User: How can a binder cover an oily helical face that has charged side chains right beside it? That is the problem posed by this site on the DUF1048 domain-containing protein from Aeromicrobium marinum.

Target: MTMFLTRMLADKRRYRQYRAAVHELPESHRAAVTALERYFHTAGMISDGQVVLTMLDDLLDLFRSAAAAGSSVHDVVGDDPIEFAEAFLGNYDEGRWIVKERTRLLAAIRAAT

Starting 93-residue minibinder: DDDVKIFKKLFKEFKKAKSVKDMIKILMKLVKVIKKVAKKARGGGGGSSSELSSAFSEFSEALSHFYWAFIFSDDDEFEEDIERLIELVEELD

Modelled complex:
């Protein structure tokens, strides 16, 4: 239990650092990252906070690089933001409980056939 | 017996808590009840050992729930309160 609580403090500091960096983005890019983070918290179905923090850092890096290159939010996200968000989530499938349950279902049905 | 009832009530209150500050206060109370149950289990009661195992399991569930509320909140003023909670939990070890 003590190790879990100590990790919680480290994870909180990591999230604070992420949030500070998001606030330094241009307004359009900051709004996009904020909206995508909200979507991931609701729809991501991720049970591992370390995976979420890694995903958010990677999201920040993507938009930070785009801003540095003069790329717009549309250049990054494209015409279908939900398709973008789901493709991005696909890189973190190992942390998503629903993906694990889908894999179990597929394996079980395959074994029964 | 009475400690188990107190624990279950606190756990229900925790699930209804709307703020990180209230969650921390309830978590501290839960740890204090676990200490009482652990003291009884050291006294050699089999039921007390089962009650302790159940209390730890529910406390772990509460911590997992709190993790999400705490980490991704915008509020930065809880670090001292968490350090106090860590001190209480260390006394269980």
């Amino acid at each position: 239990m003590t190790m879990f609580l100590t990790r919680m403090l480290a994870d909180k500091r990591r999230y604070r650092q992420y949030r500070a960096a998001v606030h330094e983005l241009p307004e359009s890019h900051r709004a996009a990252v904020t909206a995508l983070e909200r979507y991931f918290h609701t729809a991501g179905m991720i049970s591992d906070g370390q995976v979420v923090l890694t995903m958010l850092d990677d999201l920040l890096d993507l938009f930070r690089s785009a801003a540095a290159a003069g790329s717009s939010v549309h250049d990054v996200v494209g015409d279908d933001p939900i398709e973008f968000a789901e493709a991005f989530l696909g890189n973190y499938d190992e942390g998503r409980w629903i993906v694990k349950e889908r894999t179990r279902l597929l394996a079980a049905i395959r074994a029964a056939t | 017996d009475d400690d188990v009832k107190i624990f279950k009530k606190l756990f229900k209150e925790f699930k209804k808590a709307k703020s990180v500050k209230d969650m921390i206060k309830i978590l501290m109370k839960l740890v204090k009840v676990i200490k009482k149950v652990a003291k009884k289990a050291r006294g050699g009661g089999g039921g007390s050992s089962s009650e302790l195992s159940s209390a730890f399991s529910e406390f772990s569930e509460a911590l997992s729930h709190f993790y999400w509320a705490f980490i991704f909140s915008d509020d930065d003023e809880f670090e001292e309160d968490i350090e106090r909670l860590i001190e209480l939990v260390e006394e269980l070890d």

Model: It needs to bury the nonpolar surface while giving the charges partners. The binder's third and fourth helices cover target Met1, Phe4, Leu5, Met8 and Leu9, and the loop between them meets target Lys12 and Arg16. All structures and binding changes here are computed, with none confirmed by measurement. Each candidate carries replacements in the parent, the best binder so far.

User: I'm tempted to drop the candidate with phenylalanine 70 to tyrosine, phenylalanine 72 to leucine and glutamate 79 to aspartate. Would I miss a better binder?

Model: No, predicted binding declines sharply. In the parent, Phe70 rests on target Met8 and Lys12, Phe72 sits among target Tyr15, His41, Val52 and Leu53, and Glu79 pairs with target Arg16. The candidate cannot be placed reliably, so its contacts offer no explanation.

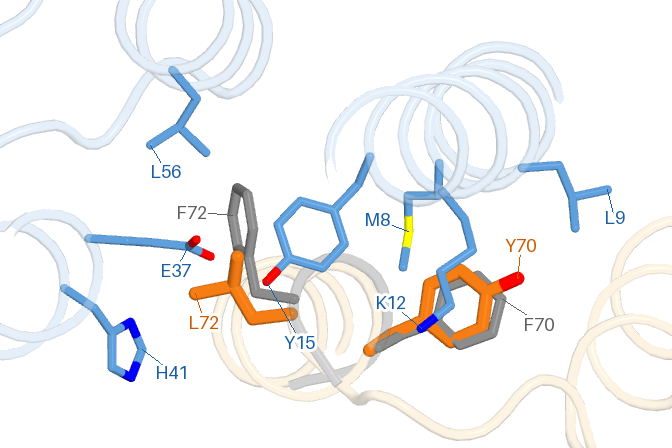
Phenylalanine 72 to leucine and phenylalanine 70 to tyrosine, with old side chains gray, new ones orange, and target residues, including Met8, Lys12, Tyr15 and His41, blue. The close-ups each come from a single predicted structure, whose polar contacts are dashed; some don't hold up in repeat predictions, and the text doesn't count them.

User: Does the binder hold more tightly with phenylalanine 66 to valine, tyrosine 67 to serine and isoleucine 86 to methionine?

Model: Seemingly not; its modelled grip loosens. Val66 loses target Met8, while Ser67 gives up target Gly49 and the hydrogen bond to Asp11. Met86 keeps isoleucine's partners, so removing the two rings is the likelier cause.

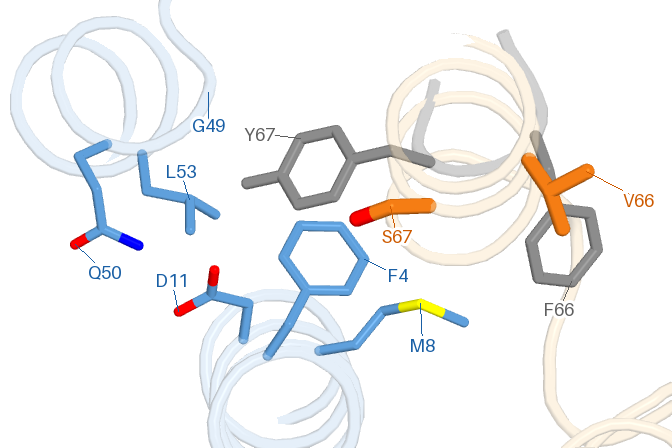
Tyrosine 67 to serine and phenylalanine 66 to valine, near target Phe4, Met8 and Asp11.

User: Would serine 60 to methionine with glutamate 83 to lysine make a stronger or weaker candidate?

Model: Weaker, by prediction. Met60 settles against target Met1, which serine only grazes, while Lys83 loses a faint contact with target Leu9. These small shifts do not explain the decline.

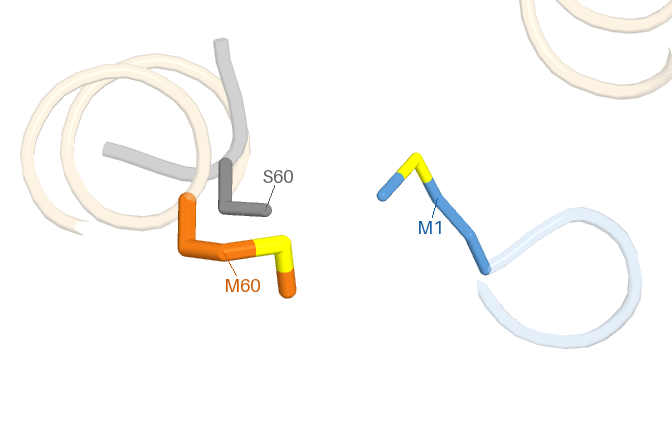
Serine 60 to methionine, beside target Met1.

User: Are tyrosine 67 to arginine, isoleucine 82 to leucine and glutamate 90 to aspartate a gain or a loss?

Model: A predicted loss. Arg67 forms a salt bridge with target Asp11 but leaves Gly49. Binder Leu82 and Ile71 both lose target Met8, and Asp90 scarcely reaches target Thr2. The new charge pair may not repay the lost packing.

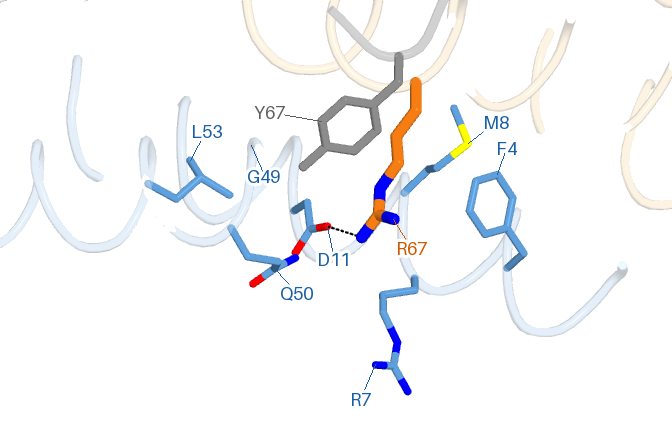
Tyrosine 67 to arginine, near target Phe4, Met8 and Asp11.

User: Would I miss a better binder by skipping phenylalanine 56 to isoleucine, phenylalanine 70 to aspartate and valine 89 to isoleucine?

Model: No, computed binding falls steeply, and no dependable complex emerges. The parent's Phe56 and Val89 touch target Met1, and its Phe70 covers target Met8. Putting a carboxylate against that methionine is plausibly costly, though no replacement is isolated.

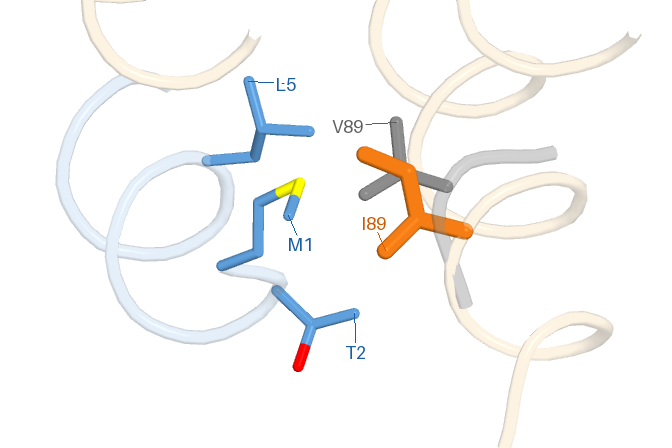
Valine 89 to isoleucine, near target Met1, Thr2 and Leu5.

User: Does the grip tighten with phenylalanine 59 to methionine, isoleucine 82 to valine and glutamate 90 to lysine?

Model: Yes, in the prediction, and this becomes the parent. Met59 keeps target Met1, and Val82 keeps target Leu9 while releasing Met8. Lys90 no longer rests on target Thr2, and binder Asp93 loses its hydrogen bond there. These losses leave the improvement unexplained.

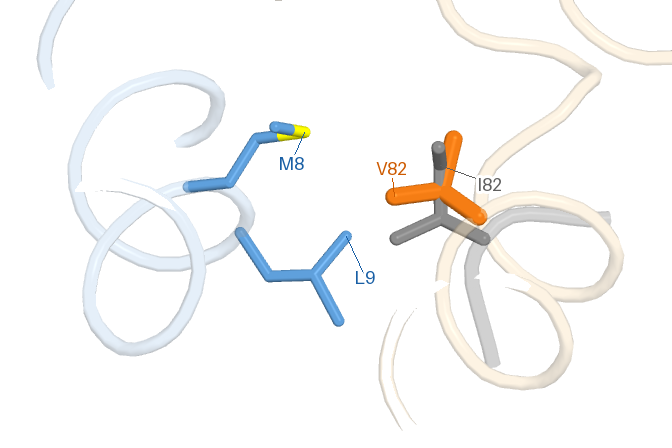
Isoleucine 82 to valine, beside target Met8 and Leu9.

User: Is a candidate with aspartate 75 to histidine and valine 89 to serine stronger or weaker?

Model: Weaker, the model suggests. His75 loses the backbone hydrogen bond to target Lys12, and Ser89 shifts from target Leu5 to Met1. Contacts appear elsewhere, including binder Trp68 with target Ile46, but apparently do not compensate.

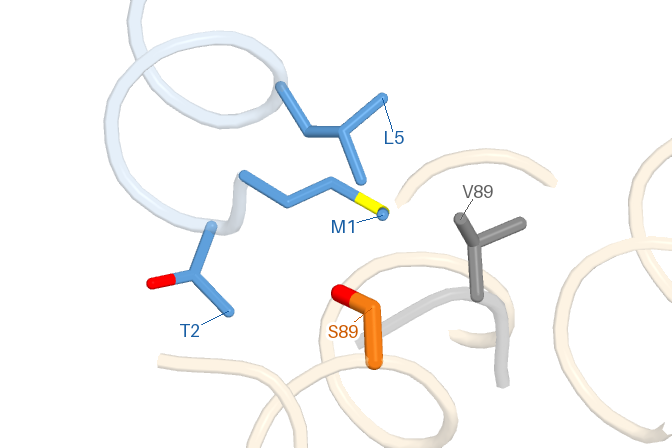
Valine 89 to serine, near target Met1, Thr2 and Leu5.

User: Is aspartate 74 to glutamine with glutamate 83 to lysine a gain or a loss?

Model: A large predicted loss. Neutral Gln74 gives up a salt bridge to target Arg19, while position 83 still just brushes target Leu9. Both replacements make the binder less negative near a basic patch, which may be the trouble.

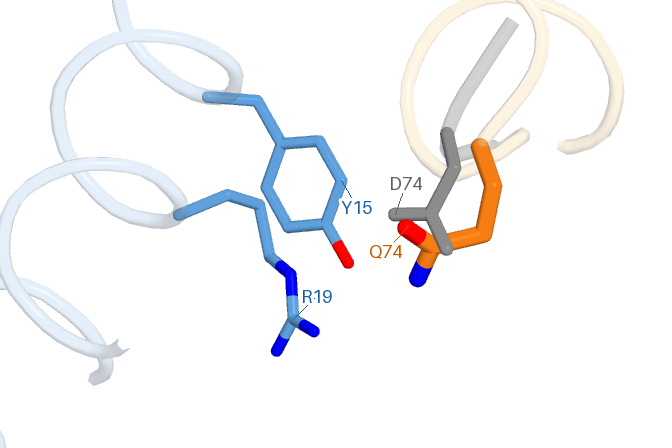
Aspartate 74 to glutamine, beside target Tyr15 and Arg19.

User: If I drop phenylalanine 56 to tyrosine with isoleucine 71 to valine, do I miss a better binder?

Model: Yes, keep it; it is predicted to bind better and becomes the parent. Tyr56 leaves target Met1. Val71 releases target Met8 but retains Asp11 and its backbone hydrogen bond to Lys12. Binder Glu79 gains target Lys12, while binder Val89 loses target Leu5. The fit around the lysine may improve, but neither replacement can take sole credit.

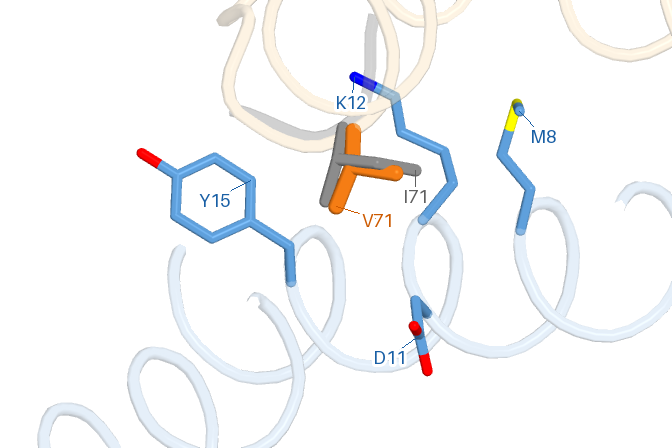
Isoleucine 71 to valine, near target Met8, Asp11 and Lys12.

User: Do tyrosine 67 to tryptophan, aspartate 75 to serine and glutamate 79 to histidine give a tighter hold?

Model: No, the expected hold is looser. Trp67 keeps tyrosine's contacts and adds target Leu53, and Ser75 preserves the backbone bond to target Lys12. However, His79 loses salt bridges to target Arg13 and Arg16, and binder Asp76 loses its bridge to target Lys12. Lost charge pairing probably outweighs the extra packing.

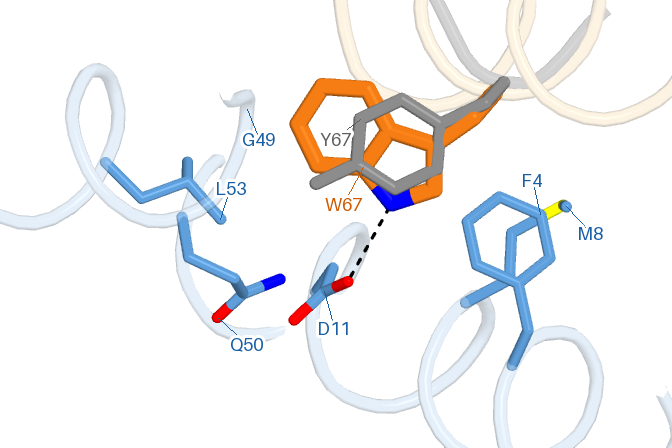
Tyrosine 67 to tryptophan, near target Phe4, Asp11 and Leu53.

User: Would leucine 63 to isoleucine with tyrosine 67 to phenylalanine be stronger or weaker?

Model: Weaker, as computed. Ile63 adds target Leu5, and Phe67 keeps the ring's neighbours but has no hydroxyl to bond with target Asp11. That suggests the hydrogen bond matters, although the altered branching at binder position 63 could contribute.

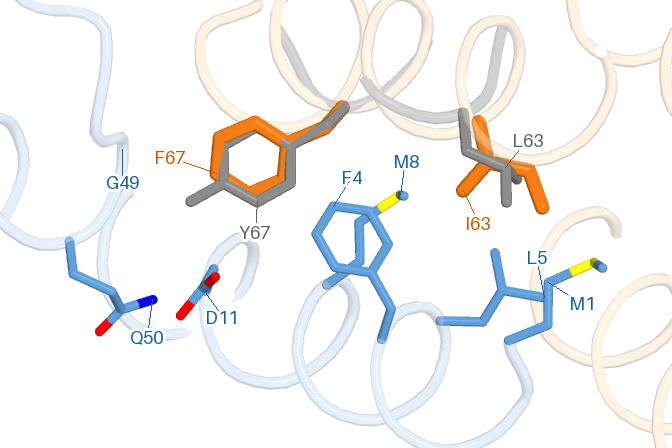
Tyrosine 67 to phenylalanine and leucine 63 to isoleucine, near target Phe4, Leu5 and Asp11.

User: Does binding gain or lose from methionine 59 to arginine with leucine 85 to valine?

Model: It loses heavily in the prediction. Arg59 retains only a glancing contact with target Met1, as does Val85 with target Leu5. A charge at one position and a shorter side chain at the other probably leave this oily patch poorly covered.

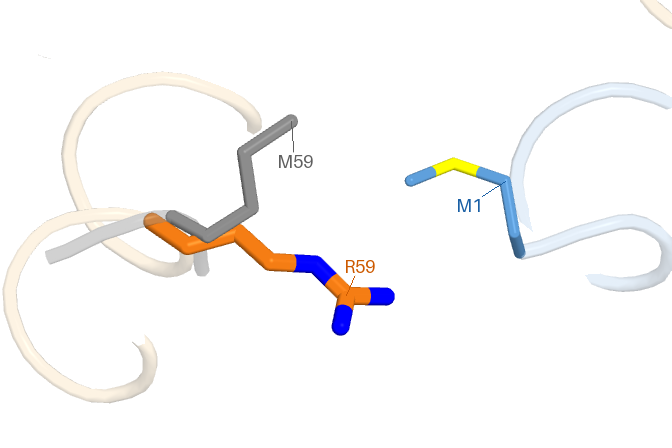
Methionine 59 to arginine, beside target Met1.

User: Would discarding aspartate 76 to tyrosine with valine 89 to isoleucine cost me a better binder?

Model: No, modelled binding declines. Tyr76 lies against target Lys12 and Arg16 but cannot keep the salt bridge to the lysine. Ile89 adds target Leu5, yet binder Met59, Leu63 and Phe72 each lose a contact, so the added bulk may also unsettle the fit.

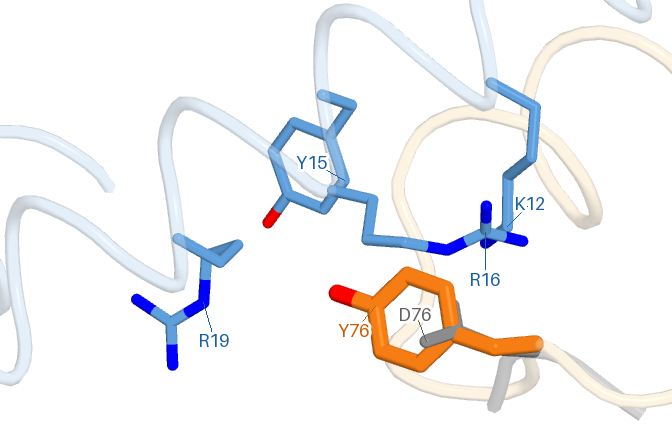
Aspartate 76 to tyrosine, near target Lys12 and Arg16.

User: Does serine 60 to methionine with valine 89 to alanine tighten the hold?

Model: Seemingly not; the predicted grip is similar, and the parent stays. Met60 reaches target Phe4, whereas serine has no steady partner, and Ala89 still touches target Met1. Target Leu9 trades binder Ile86 for Glu83, so gains and losses may cancel.

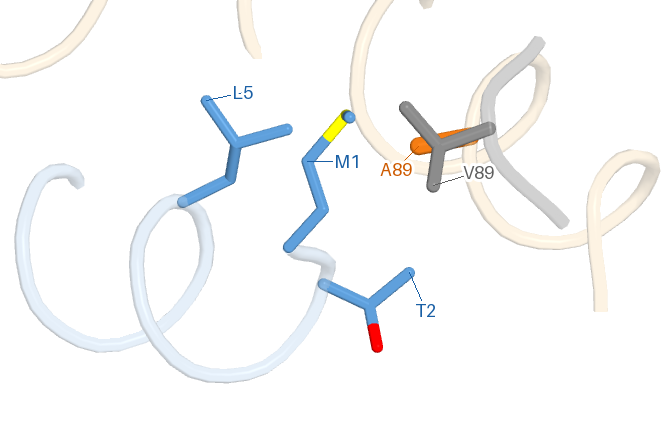
Valine 89 to alanine, near target Met1, Thr2 and Leu5.

User: Is serine 60 to methionine with isoleucine 86 to valine stronger or weaker?

Model: Neither; it is computed to be equivalent and is not carried forward. Met60 adds target Met1 and Phe4, while Val86 keeps target Leu5 but loses Leu9. Further contacts elsewhere bring no evident benefit.

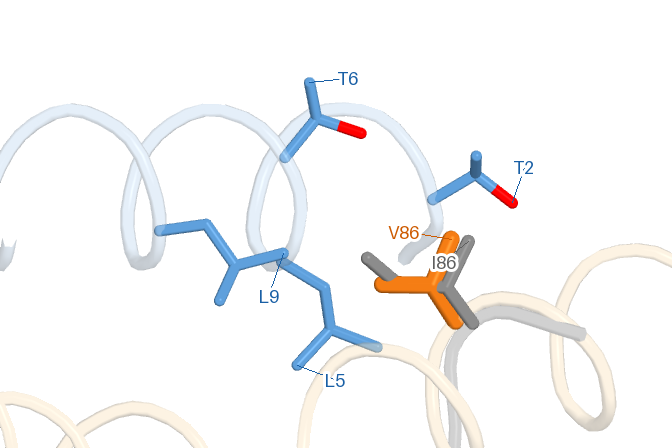
Isoleucine 86 to valine, near target Leu5 and Leu9.

User: Are tryptophan 68 to glutamate, glutamate 79 to aspartate and valine 89 to alanine a gain or a loss?

Model: A large loss, by prediction. Trp68 lies across target Ser47, Asp48, Gly49 and Val52, whereas Glu68 only skims that region. Asp79 still forms salt bridges, exchanging target Arg13 for Lys12, and Ala89 moves from target Met1 to Thr2. Binder Phe70 also loses its backbone bond to target Lys12. Swapping a broad ring for an acid near target Asp48 is a likely cause, though not an isolated one.

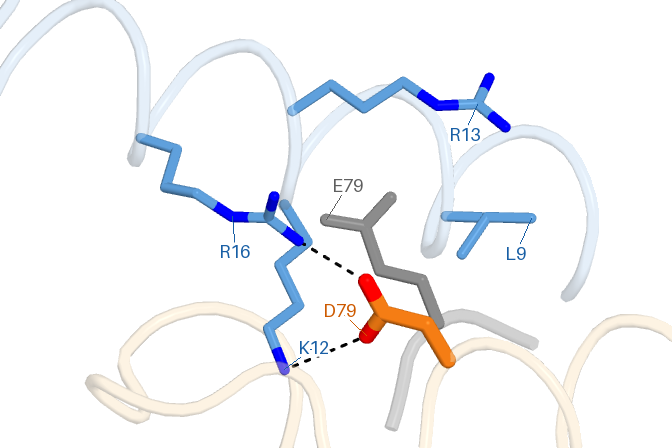
Glutamate 79 to aspartate, near target Lys12, Arg13 and Arg16.

User: On the present parent, would I miss a better binder by dropping serine 60 to methionine with glutamate 83 to lysine?

Model: No, predicted binding is about the same, and the parent stays. Met60 gains target Met1 and Phe4, while Lys83 turns a salt bridge with target Arg13 into a meeting of like charges. Packing may offset repulsion. The same pair fares worse on the starting binder, so its effect seems to depend on the background.

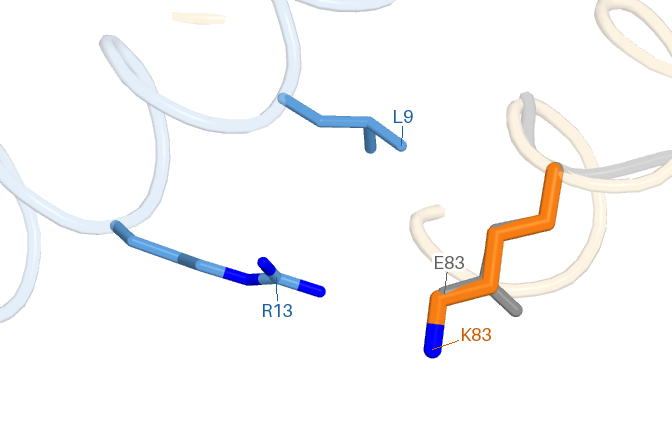
Glutamate 83 to lysine, beside target Leu9 and Arg13.

User: Does leucine 63 to aspartate with valine 71 to threonine hold on more tightly?

Model: No, its modelled grip loosens greatly. Asp63 loses target Met1 and sets a charge against Phe4. Thr71 keeps target Asp11 but loses both packing and the backbone bond with Lys12. Polar groups are costly to strip of water, which may explain the decline.

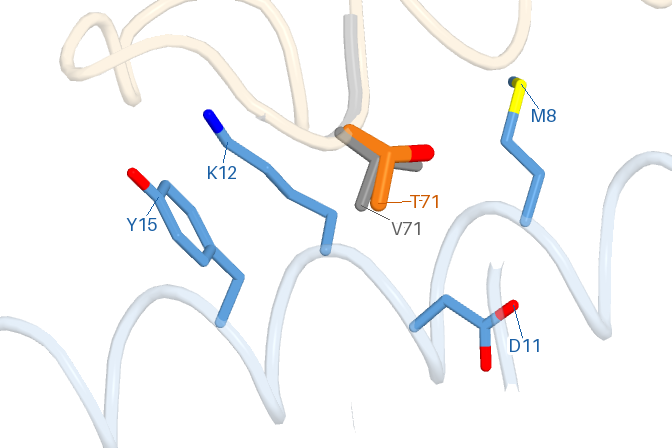
Valine 71 to threonine, near target Met8, Asp11 and Lys12.

User: Which design is best overall?

Model: The current parent, which is predicted to bind far better than the start. It carries phenylalanine 56 to tyrosine, phenylalanine 59 to methionine, isoleucine 71 to valine, isoleucine 82 to valine and glutamate 90 to lysine.

Its sequence: DDDVKIFKKLFKEFKKAKSVKDMIKILMKLVKVIKKVAKKARGGGGGSSSELSSAYSEMSEALSHFYWAFVFSDDDEFEEDVERLIELVKELD

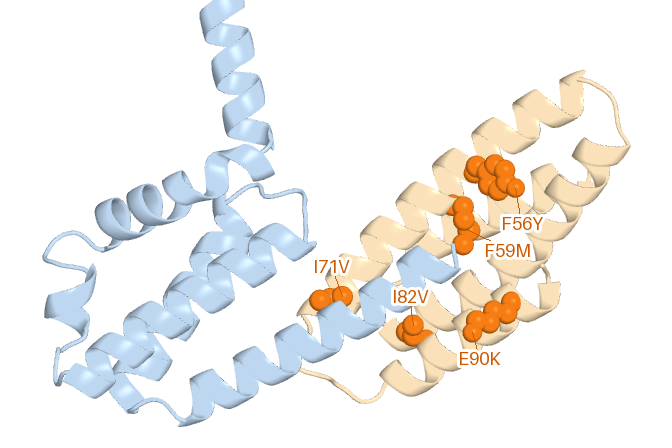
The whole final complex, with the target pale blue, the binder pale orange and side chains that differ from the start as orange spheres.

User: What does this target want from a binder?

Model: The predictions favor nonpolar side chains at binder positions 59, 63, 82, 85 and 86, covering the oily face from target Met1 to Leu9. Bigger is not always better: valine serves at binder positions 71 and 82, and no candidate with Met60 improves on its parent. They also favor the binder's aromatic cluster of Phe66, Tyr67, Trp68, Phe70 and Phe72, with Tyr67 donating a hydrogen bond to target Asp11.

The target's basic patch of Lys12, Arg13, Arg16 and Arg19 appears best met by acids at binder positions 74, 76 and 79, and less clearly 83, with the binder's backbone at 70, 71, 73 and 75 bonding to that lysine. Since the replacements come in groups, these preferences are inferences. The predictions argue against putting charges on the oily face, shrinking the central aromatic side chains, or removing the acids in and beside the loop.